Improving a nanobody against a Helicobacter pterin pyrophosphokinase, one trial at a time

Our target is 2-amino-4-hydroxy-6-hydroxymethyldihydropteridine pyrophosphokinase from Helicobacter, or possibly one domain of it. This enzyme works in the folate synthesis pathway. The binder is a nanobody, a single antibody domain that reaches its target mainly through three loops, CDR1, CDR2 and CDR3. Every structure and every binding effect I describe comes from a structure prediction model and its scoring of the interface; nothing here has been measured. Both chains are numbered straight through from their first residue, not by an antibody scheme.

The target sequence: MRALYFSYFFPYQRSIDSKLPYTITLGIGGNVGDCKRCFMHLWRWFMRNKNFSILSTSPIYQNPPFGYKNQNDFYNATITLATRLGVCEIFGLVFYLERRFGRPKKRAFKNAPRKLDLDIIFFNDLILKRPYLKIPHSKWHQRESVLVPLFLEYLTQKRWK

The starting nanobody: QVQLQESGGGLVQAGSSLRLACAATGSTSNINAMGWYRQAPGKQRGMVAIILLDTYIEYADSVKGRFTISRDNAKNTVYLQMNSLKPEDTATYYCHAKSLSYPNGKVTLTEYWGQGTQVTVSS

Folding the sequences together gives this model.
């Protein structure tokens, strides 16, 4: 099923510029538990962290699973941030945030899929091509779970007219 | 550079169907979204239907259930099947394309417009 959800802080648009030096865009996703609540908690974490300023977010995009159809639909969004942190720090932070906000309730799941996936889509004007990290994200033009939220985030900044 | 050419407009009676087509030519590899906008005399141009990639589709509320957008990527062509046409659908219909690109580390939106095709629905 494909649908958009307009939920608290997804979409979001900040009206003033940030003084922080780097602009980054993260793809966020999940297909287990209350993904919308998980995304809201992640949003609040960035809002409270002085190393970041939230510039914008997309609406939440529900989309069918790619490949294995015998799983729940995915919920995806994008979040664009200003930050003082470098790419190596952001790479490590992505793993930390996935564990912090993606932890399943132990009692509910033994072999559950991940509740939260974070990907670096863009980091400023950086082009990085390593086996474990590609920036820009190698599939951002092709994968609906990345492109559709990203496109809608950008149109929300310019209004859908 | 992208050029958009509409076809399929005309004069029809209420309750009839029309199929609009829009062919995209030029540098079409980066077109992420295609769609249709319309403008009636004295009104602002408004979205009718848009398709992102081949997957996410959005319609204006006034055309849901009556209009169907589709895309043929092999021909770089988008179609609008308009069924159960009403006099209120009378407008100039514009093909529209959007390209999202990442030049010099900045996300950039580029928009392309066709010249428009007239659709007139008489009662």
């Amino acid at each position: 099923m494909r649908a958009l959800y307009f939920s608290y802080f997804f979409p979001y648009q900040r009206s003033i510029d940030s003084k922080l030096p780097y602009t980054i865009t993260l793809g966020i996703g999940g297909n287990v538990g209350d993904c919308k609540r998980c995304f809201m908690h992640l949003w609040r974490w960035f809002m409270r962290n002085k190393n970041f300023s939230i510039l914008s977010t997309s609406p939440i995009y529900q989309n069918p699973p790619f490949g294995y159809k015998n799983q729940n639909d995915f919920y995806n969004a994008t979040i664009t941030l200003a930050t003082r942190l470098g790419v190596c720090e952001i790479f490590g932070l992505v793993f930390y945030l996935e564990r912090r906000f993606g932890r399943p309730k132990k009692r509910a799941f033994k072999n559950a899929p991940r509740k939260l996936d974070l990907d670096i889509i863009f980091f400023n004007d950086l082009i990085l091509k390593r086996p474990y990290l590609k920036i820009p994200h190698s599939k951002w033009h092709q994968r609906e779970s990345v492109l559709v939220p990203l496109f809608l985030e950008y149109l929300t900044q310019k209004r859908w007219k | 550079q992208v050029q958009l050419q509409e076809s399929g407009g005309g004069l029809v009676q209420a309750g009839s169907s029309l199929r609009l087509a829009c062919a995209a030519t030029g540098s079409t590899s980066n077109i992420n979204a295609m769609g249709w906008y319309r403008q009636a005399p004295g009104k602002q141009r408004g979205m009718v239907a848009i398709i992102l990639l081949d997957t996410y589709i959005e319609y204006a509320d006034s055309v849901k259930g009556r209009f169907t957008i589709s895309r043929d990527n092999a021909k770089n062509t988008v179609y609008l099947q308009m069924n159960s046409l009403k006099p209120e659908d009378t407008a100039t219909y514009y093909c529209h394309a959007k390209s999202l690109s990442y030049p010099n580390g900045k996300v950039t939106l580029t928009e392309y417009w066709g010249q428009g095709t007239q659709v007139t629905v008489s009662s």

The site centers on a target helix whose exposed face is largely greasy: L147, V148, L150, F151, Y154 and L155, with the acidic E144 at one end. Around it sit L4, Y61 and F122 from strands, and R2, N124 and W140 from loops. In the starting design, CDR1 reaches the helix with N32 and A33. CDR2 brings L52, L53, T55 and Y56. CDR3 covers the rest with K98, L100, Y102, V107 and L109. That design is our first template.

Trial 1 is T55->S + G105->R. In CDR2, binder T55 rests against target R2 and E144. In CDR3, G105 has only a marginal approach to N124 and D125. Binding-wise, the T55->S + G105->R variant is predicted to be improved, and it becomes the template. S55 keeps both neighbors and adds an H-bond to E144, while R105 now lies against N124. A likely reason is that both new side chains offer polar groups to a polar edge of the site, though the pair was tested together and we cannot split the credit.

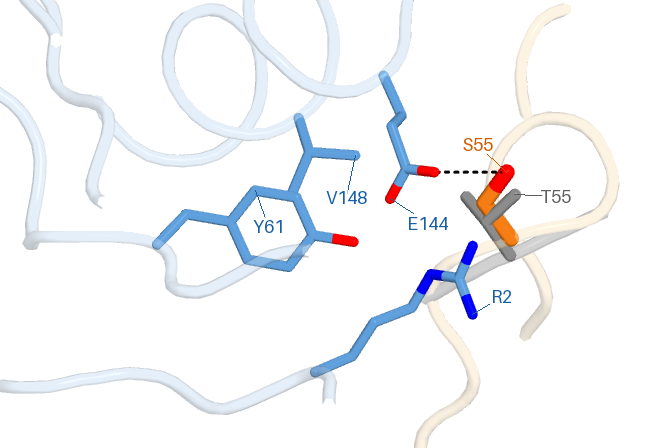
Close-up of T55->S, old side chain gray and new one orange, with target residues R2, Y61, E144 and V148 in blue. Only one of the repeated predictions is pictured each time, with dashes for its possible hydrogen bonds; the text counts only contacts that most of the models share.

Trial 2 is Y56->F, which removes a single hydroxyl. Binder Y56, in CDR2, sits among target L4, Y61 and V148. Note re Y56->F: it is predicted to weaken affinity for the target, and by a large margin. The template stays. F56 keeps all three neighbors, but N30 lets go of H141, and Y102 and R105 let go of N124. The hydroxyl seems to matter, yet the template shows no H-bond from it, so the contacts do not really explain the size of the drop.

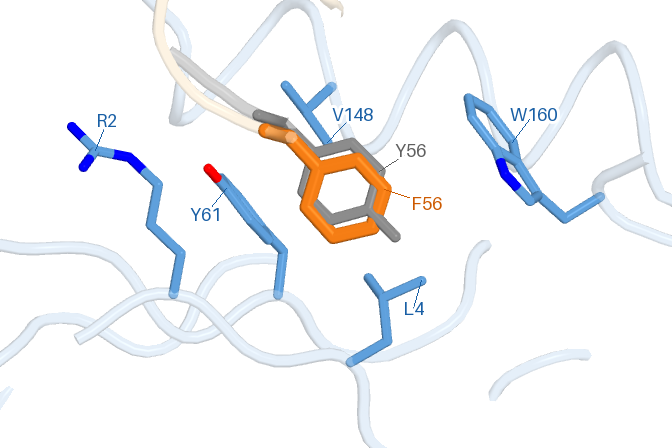
Close-up of Y56->F, with target residues R2, L4, Y61, V148 and W160.

Trial 3 is L52->I, a change of shape at nearly constant size and greasiness. Binder L52, in CDR2, touches target V148, F151 and W160. Swapping in L52->I is expected to leave the nanobody an equally good binder of the target, so the template stays. I52 meets the same three residues, although N30 loses H141 and Y102 loses N124 elsewhere. Presumably one branched greasy side chain does the job of the other here.

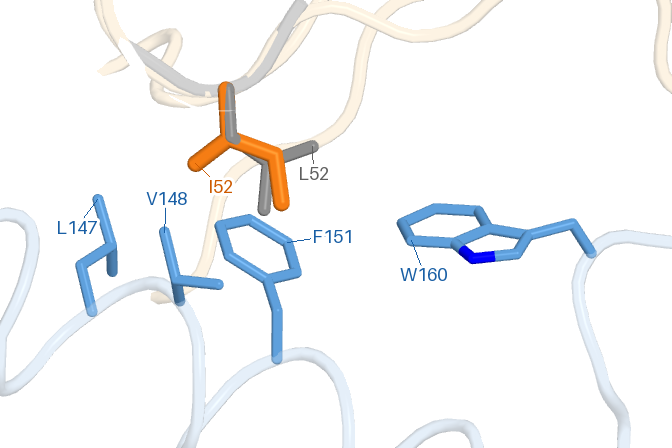
Close-up of L52->I, with target residues L147, V148, F151 and W160.

Trial 4 is P103->A, in CDR3. Binder P103 has no steady contact with the target. Binding-wise, the P103->A variant is predicted to be improved, and it becomes the template. A103 itself comes only marginally near D125. The gains are next door: N104 and R105 both form backbone H-bonds to D125, while N30 loses H141. Proline restricts the backbone more than alanine does, so the likely benefit is a loop freer to settle against the target.

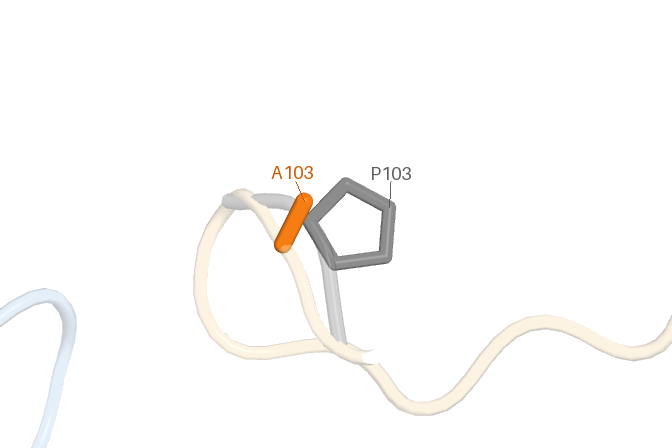
Close-up of P103->A; no target residue is close enough to be drawn.

Trial 5 is R105->N + V107->Y, both in CDR3. Binder R105 now uses its side chain to H-bond the backbone of target P21, lies against N124, and keeps its own backbone H-bond to D125. V107 rests on Y154. Note re R105->N + V107->Y: the pair is predicted to leave affinity for the target as is. The template stays. N105 H-bonds to T23 and N124 and keeps the backbone link to D125, while Y107 spreads over F122, L150 and Y154. L100 trades L150 for Y154. Perhaps one set of contacts simply replaces another; a small effect from either mutation could be hidden by its partner.

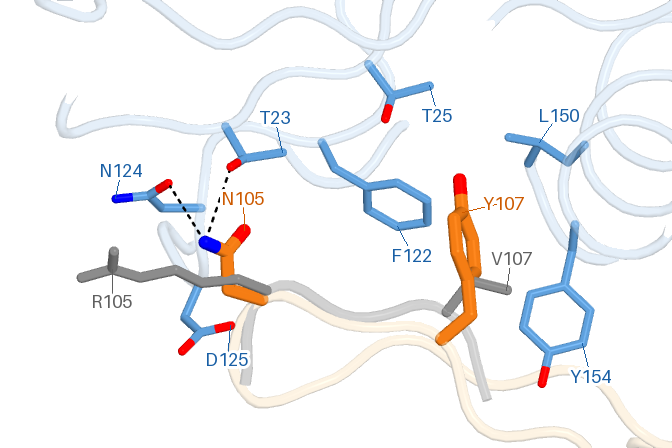
Close-up of R105->N + V107->Y, with target residues T23, T25, F122, N124, D125, L150 and Y154.

Trial 6 is N32->R + K98->Y. Binder N32, in CDR1, touches target L147 and F151. K98, in CDR3, lies along F151 and W160. Swapping in N32->R + K98->Y is predicted to leave the nanobody a stronger binder of the target, and the variant becomes the template. R32 H-bonds to H141, both side chain and backbone, and still covers L147. Y98 sits on F151 and L155. L100 also gains a backbone H-bond to H141, and N30 touches H141 again. The inference is that arginine brings more H-bonding capacity and tyrosine an aromatic face for greasy neighbors, but the two arrive together.

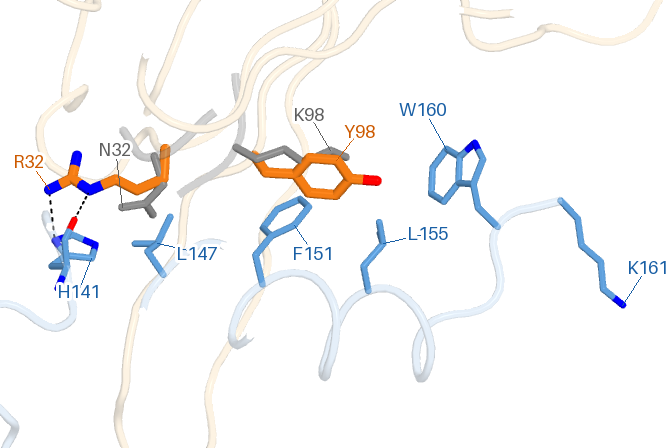
Close-up of N32->R + K98->Y, with target residues H141, L147, F151, L155, W160 and K161.

Trial 7 is N30->S + V107->E. Binder N30, in CDR1, touches target H141, and V107 sits among F122, L150 and Y154. Binding-wise, the N30->S + V107->E variant is predicted to be badly impaired, and the template stays. The model cannot place this variant with any confidence, so there are no new contacts to read. A negative charge among greasy and aromatic residues is a plausible culprit, but the shorter S30 was never tested apart from it.

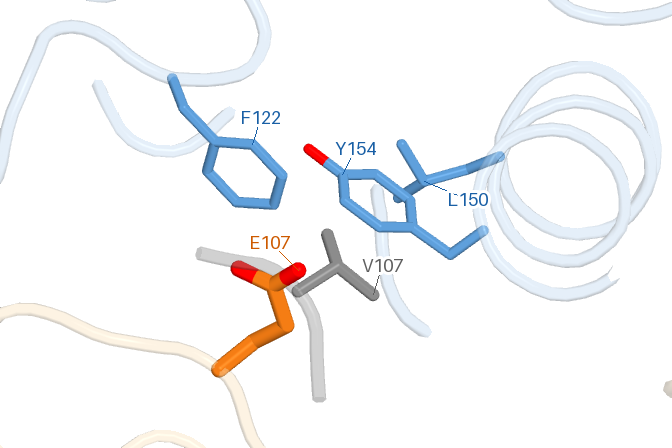
Close-up of V107->E, the variant laid onto the earlier design's pose, with target residues F122, L150 and Y154.

Trial 8 is Y56->R. Binder Y56 still sits among target L4, Y61 and V148. Note re Y56->R: it is predicted to weaken affinity for the target. The template stays. The nanobody takes up a different pose, in which R56 H-bonds to T25 and its old neighbors are gone. A likely reason is that a long charged side chain is a poor replacement for an aromatic ring beside L4 and V148.

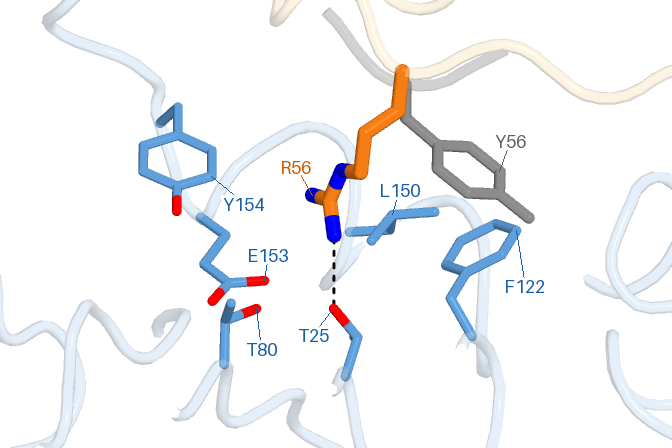
Close-up of Y56->R, the old binder laid onto the new pose, with target residues T25, T80, F122, L150, E153 and Y154.

Trial 9 is R32->N + Y56->F. Binder R32 holds target H141 through H-bonds and covers L147; Y56 is in its usual place. Swapping in R32->N + Y56->F is expected to leave the nanobody a much weaker binder of the target, and the template stays. N32 keeps only L147. F56 again keeps L4, Y61 and V148. L100 loses its backbone H-bond to H141, and N30 loses H141 too. Since Y56->F was already predicted to be costly alone, this trial cannot tell us how much the loss of arginine adds.

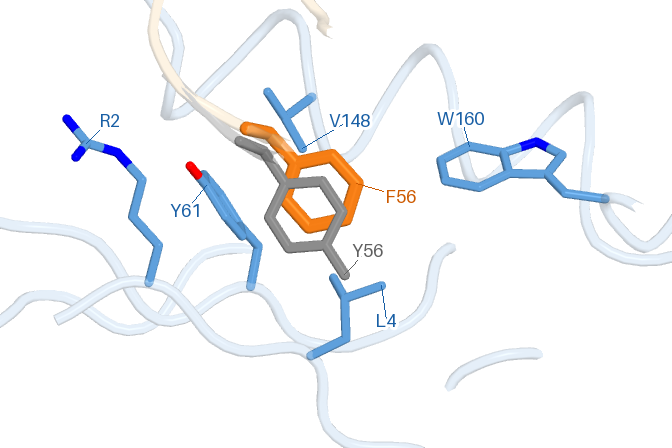
Close-up of Y56->F from this paired trial, with target residues R2, L4, Y61, V148 and W160.

Trial 10 is L109->I, in CDR3. Binder L109 touches target F151, Y154 and L155. Binding-wise, the L109->I variant is predicted to be unchanged, and the template stays. I109 meets the same three residues. As with L52, the likely reading is that similar size and greasiness are enough.

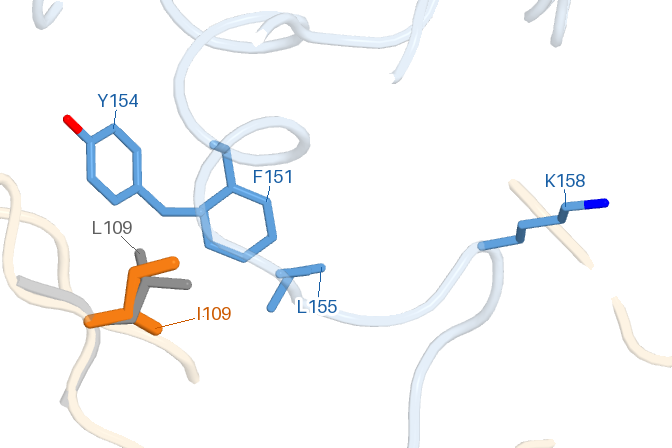
Close-up of L109->I, with target residues F151, Y154, L155 and K158.

Trial 11 is Y56->M + E58->M, both in CDR2. Binder Y56 touches L4, Y61 and V148, while E58 only grazes L4. Note re Y56->M + E58->M: the pair is predicted to weaken affinity for the target. The template stays. M56 keeps the three old neighbors, and M58 adds contact with L4, L152 and W160, though L100 loses W140. So extra greasy contact does not guarantee a better prediction. The loss of the tyrosine may be the reason, but the pair does not isolate it.

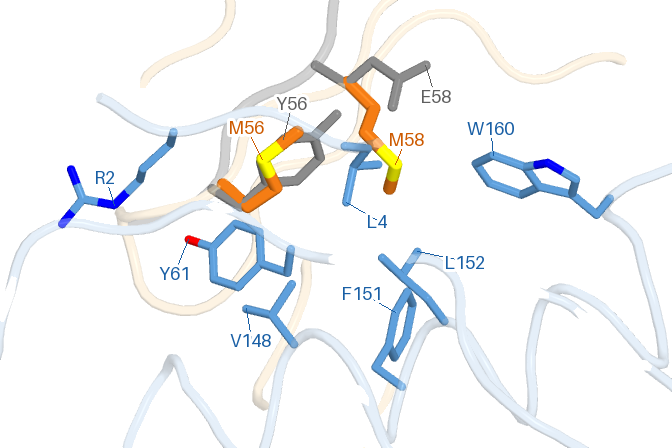
Close-up of Y56->M + E58->M, with target residues R2, L4, Y61, V148, F151, L152 and W160.

Trial 12 is R32->Y + L100->Y. Binder R32 H-bonds to target H141 and covers L147. L100 touches W140 and F151, with a backbone H-bond to H141. Swapping in R32->Y + L100->Y is predicted to leave the nanobody a much weaker binder of the target, and the template stays. No trustworthy placement comes out. Perhaps the loss of arginine's charge, the bulkier ring at 100, or both are to blame.

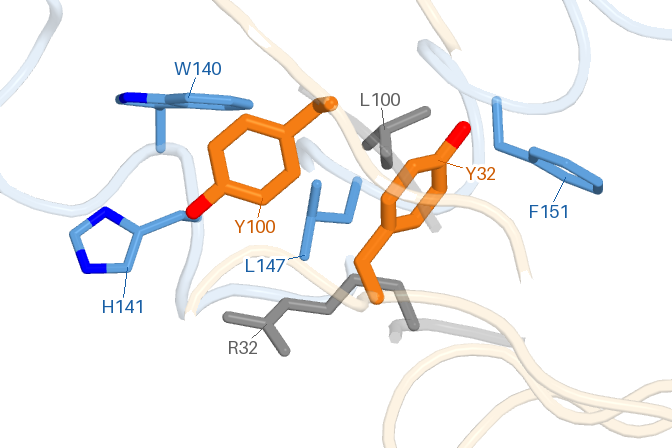
Close-up of R32->Y + L100->Y, with target residues W140, H141, L147 and F151.

Trial 13 is L52->Y + S55->L, in CDR2. Binder L52 touches target V148 and F151; S55 touches R2 and E144. Binding-wise, the L52->Y + S55->L variant is predicted to be severely impaired, and the template stays. Again the model finds no dependable pose. The likely trouble is size at 52, a greasy side chain beside charged R2 and E144 at 55, or both.

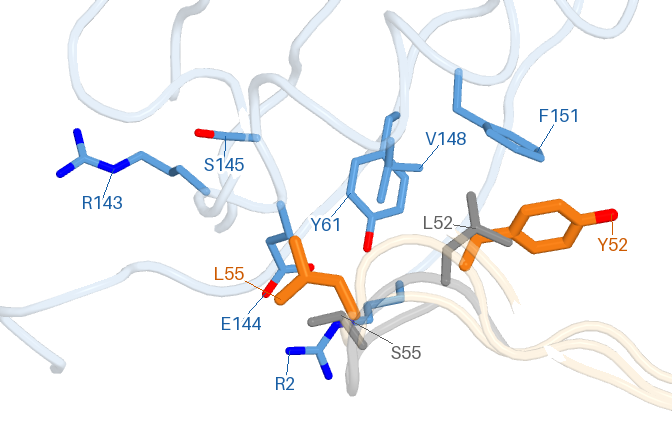
Close-up of L52->Y + S55->L, the variant laid onto the earlier design's pose, with target residues R2, Y61, R143, E144, S145, V148 and F151.

Trial 14 is L52->N + S55->P, at the same two binder positions, with the same starting contacts. Note re L52->N + S55->P: the pair is predicted to weaken affinity for the target drastically. The template stays, and once more the pose is too uncertain to interpret. A polar side chain facing V148 and F151 is a reasonable suspect, as is a proline where a serine was, but they were not separated.

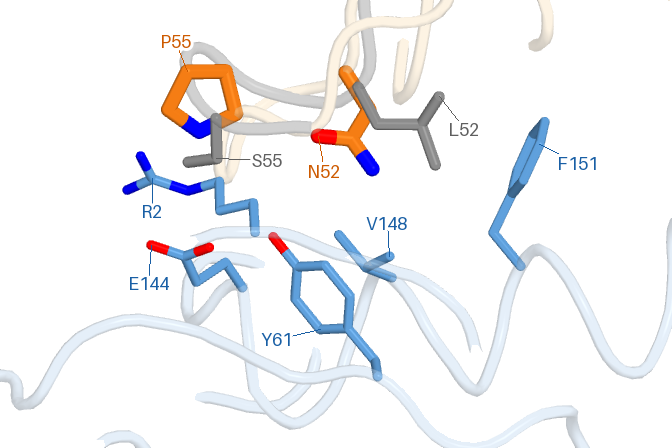
Close-up of L52->N + S55->P, the variant laid onto the earlier design's pose, with target residues R2, Y61, E144, V148 and F151.

Trial 15 is S55->N + S101->T. Binder S55 touches target R2 and E144, and S101, in CDR3, just reaches W140. Swapping in S55->N + S101->T is expected to leave the nanobody a far weaker binder of the target, and the template stays. The pose shifts, and neither N55 nor T101 keeps a steady contact. Both replacements are larger than serine, which may be the problem, but the contacts do not say which one moves the binder.

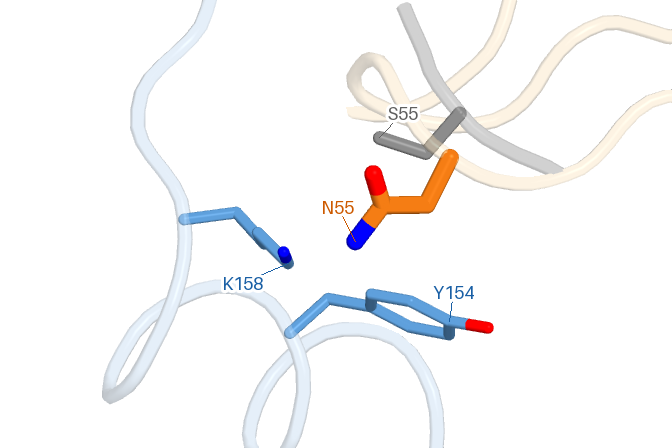
Close-up of S55->N, the old binder laid onto the new pose, with target residues Y154 and K158.

So the overall best is the template from trial 6. It carries N32->R, T55->S, K98->Y, P103->A and G105->R, and it is predicted to bind far better than the starting design.

The final nanobody: QVQLQESGGGLVQAGSSLRLACAATGSTSNIRAMGWYRQAPGKQRGMVAIILLDSYIEYADSVKGRFTISRDNAKNTVYLQMNSLKPEDTATYYCHAYSLSYANRKVTLTEYWGQGTQVTVSS

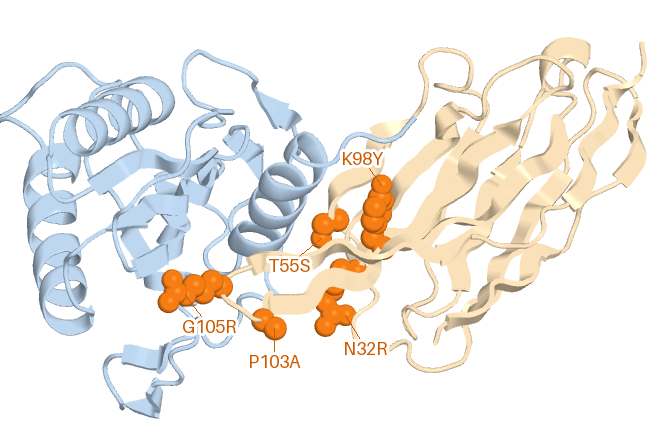
The whole final complex, target pale blue and binder pale orange, with the side chains that differ from the start as orange spheres.

What does this target want from a binder? The predictions favor a greasy core against the helix. Positions 52 and 109 want a medium-sized greasy side chain, leucine or isoleucine. Position 100 is best left as leucine, and 98 appears to suit tyrosine. Position 107 accepts valine and probably tyrosine; glutamate there is best avoided. Position 56 gives the clearest warning: keep the tyrosine, because phenylalanine and arginine each lose on their own, and methionine loses in a pair. Around that core, the predictions favor polar contacts: a small serine at 55 near R2 and E144, arginine at 32 for H141, and arginine or perhaps asparagine at 105 near P21 and N124. At 103, alanine is favored over proline, apparently for what it allows the neighboring backbone to do with D125. Avoid bulk, greasy side chains or proline at 55, and polar side chains at 52. Much of this advice, notably at 32, 55, 98, 100, 105 and 107, rests on paired mutations, so single changes there would be the most useful trials to run next.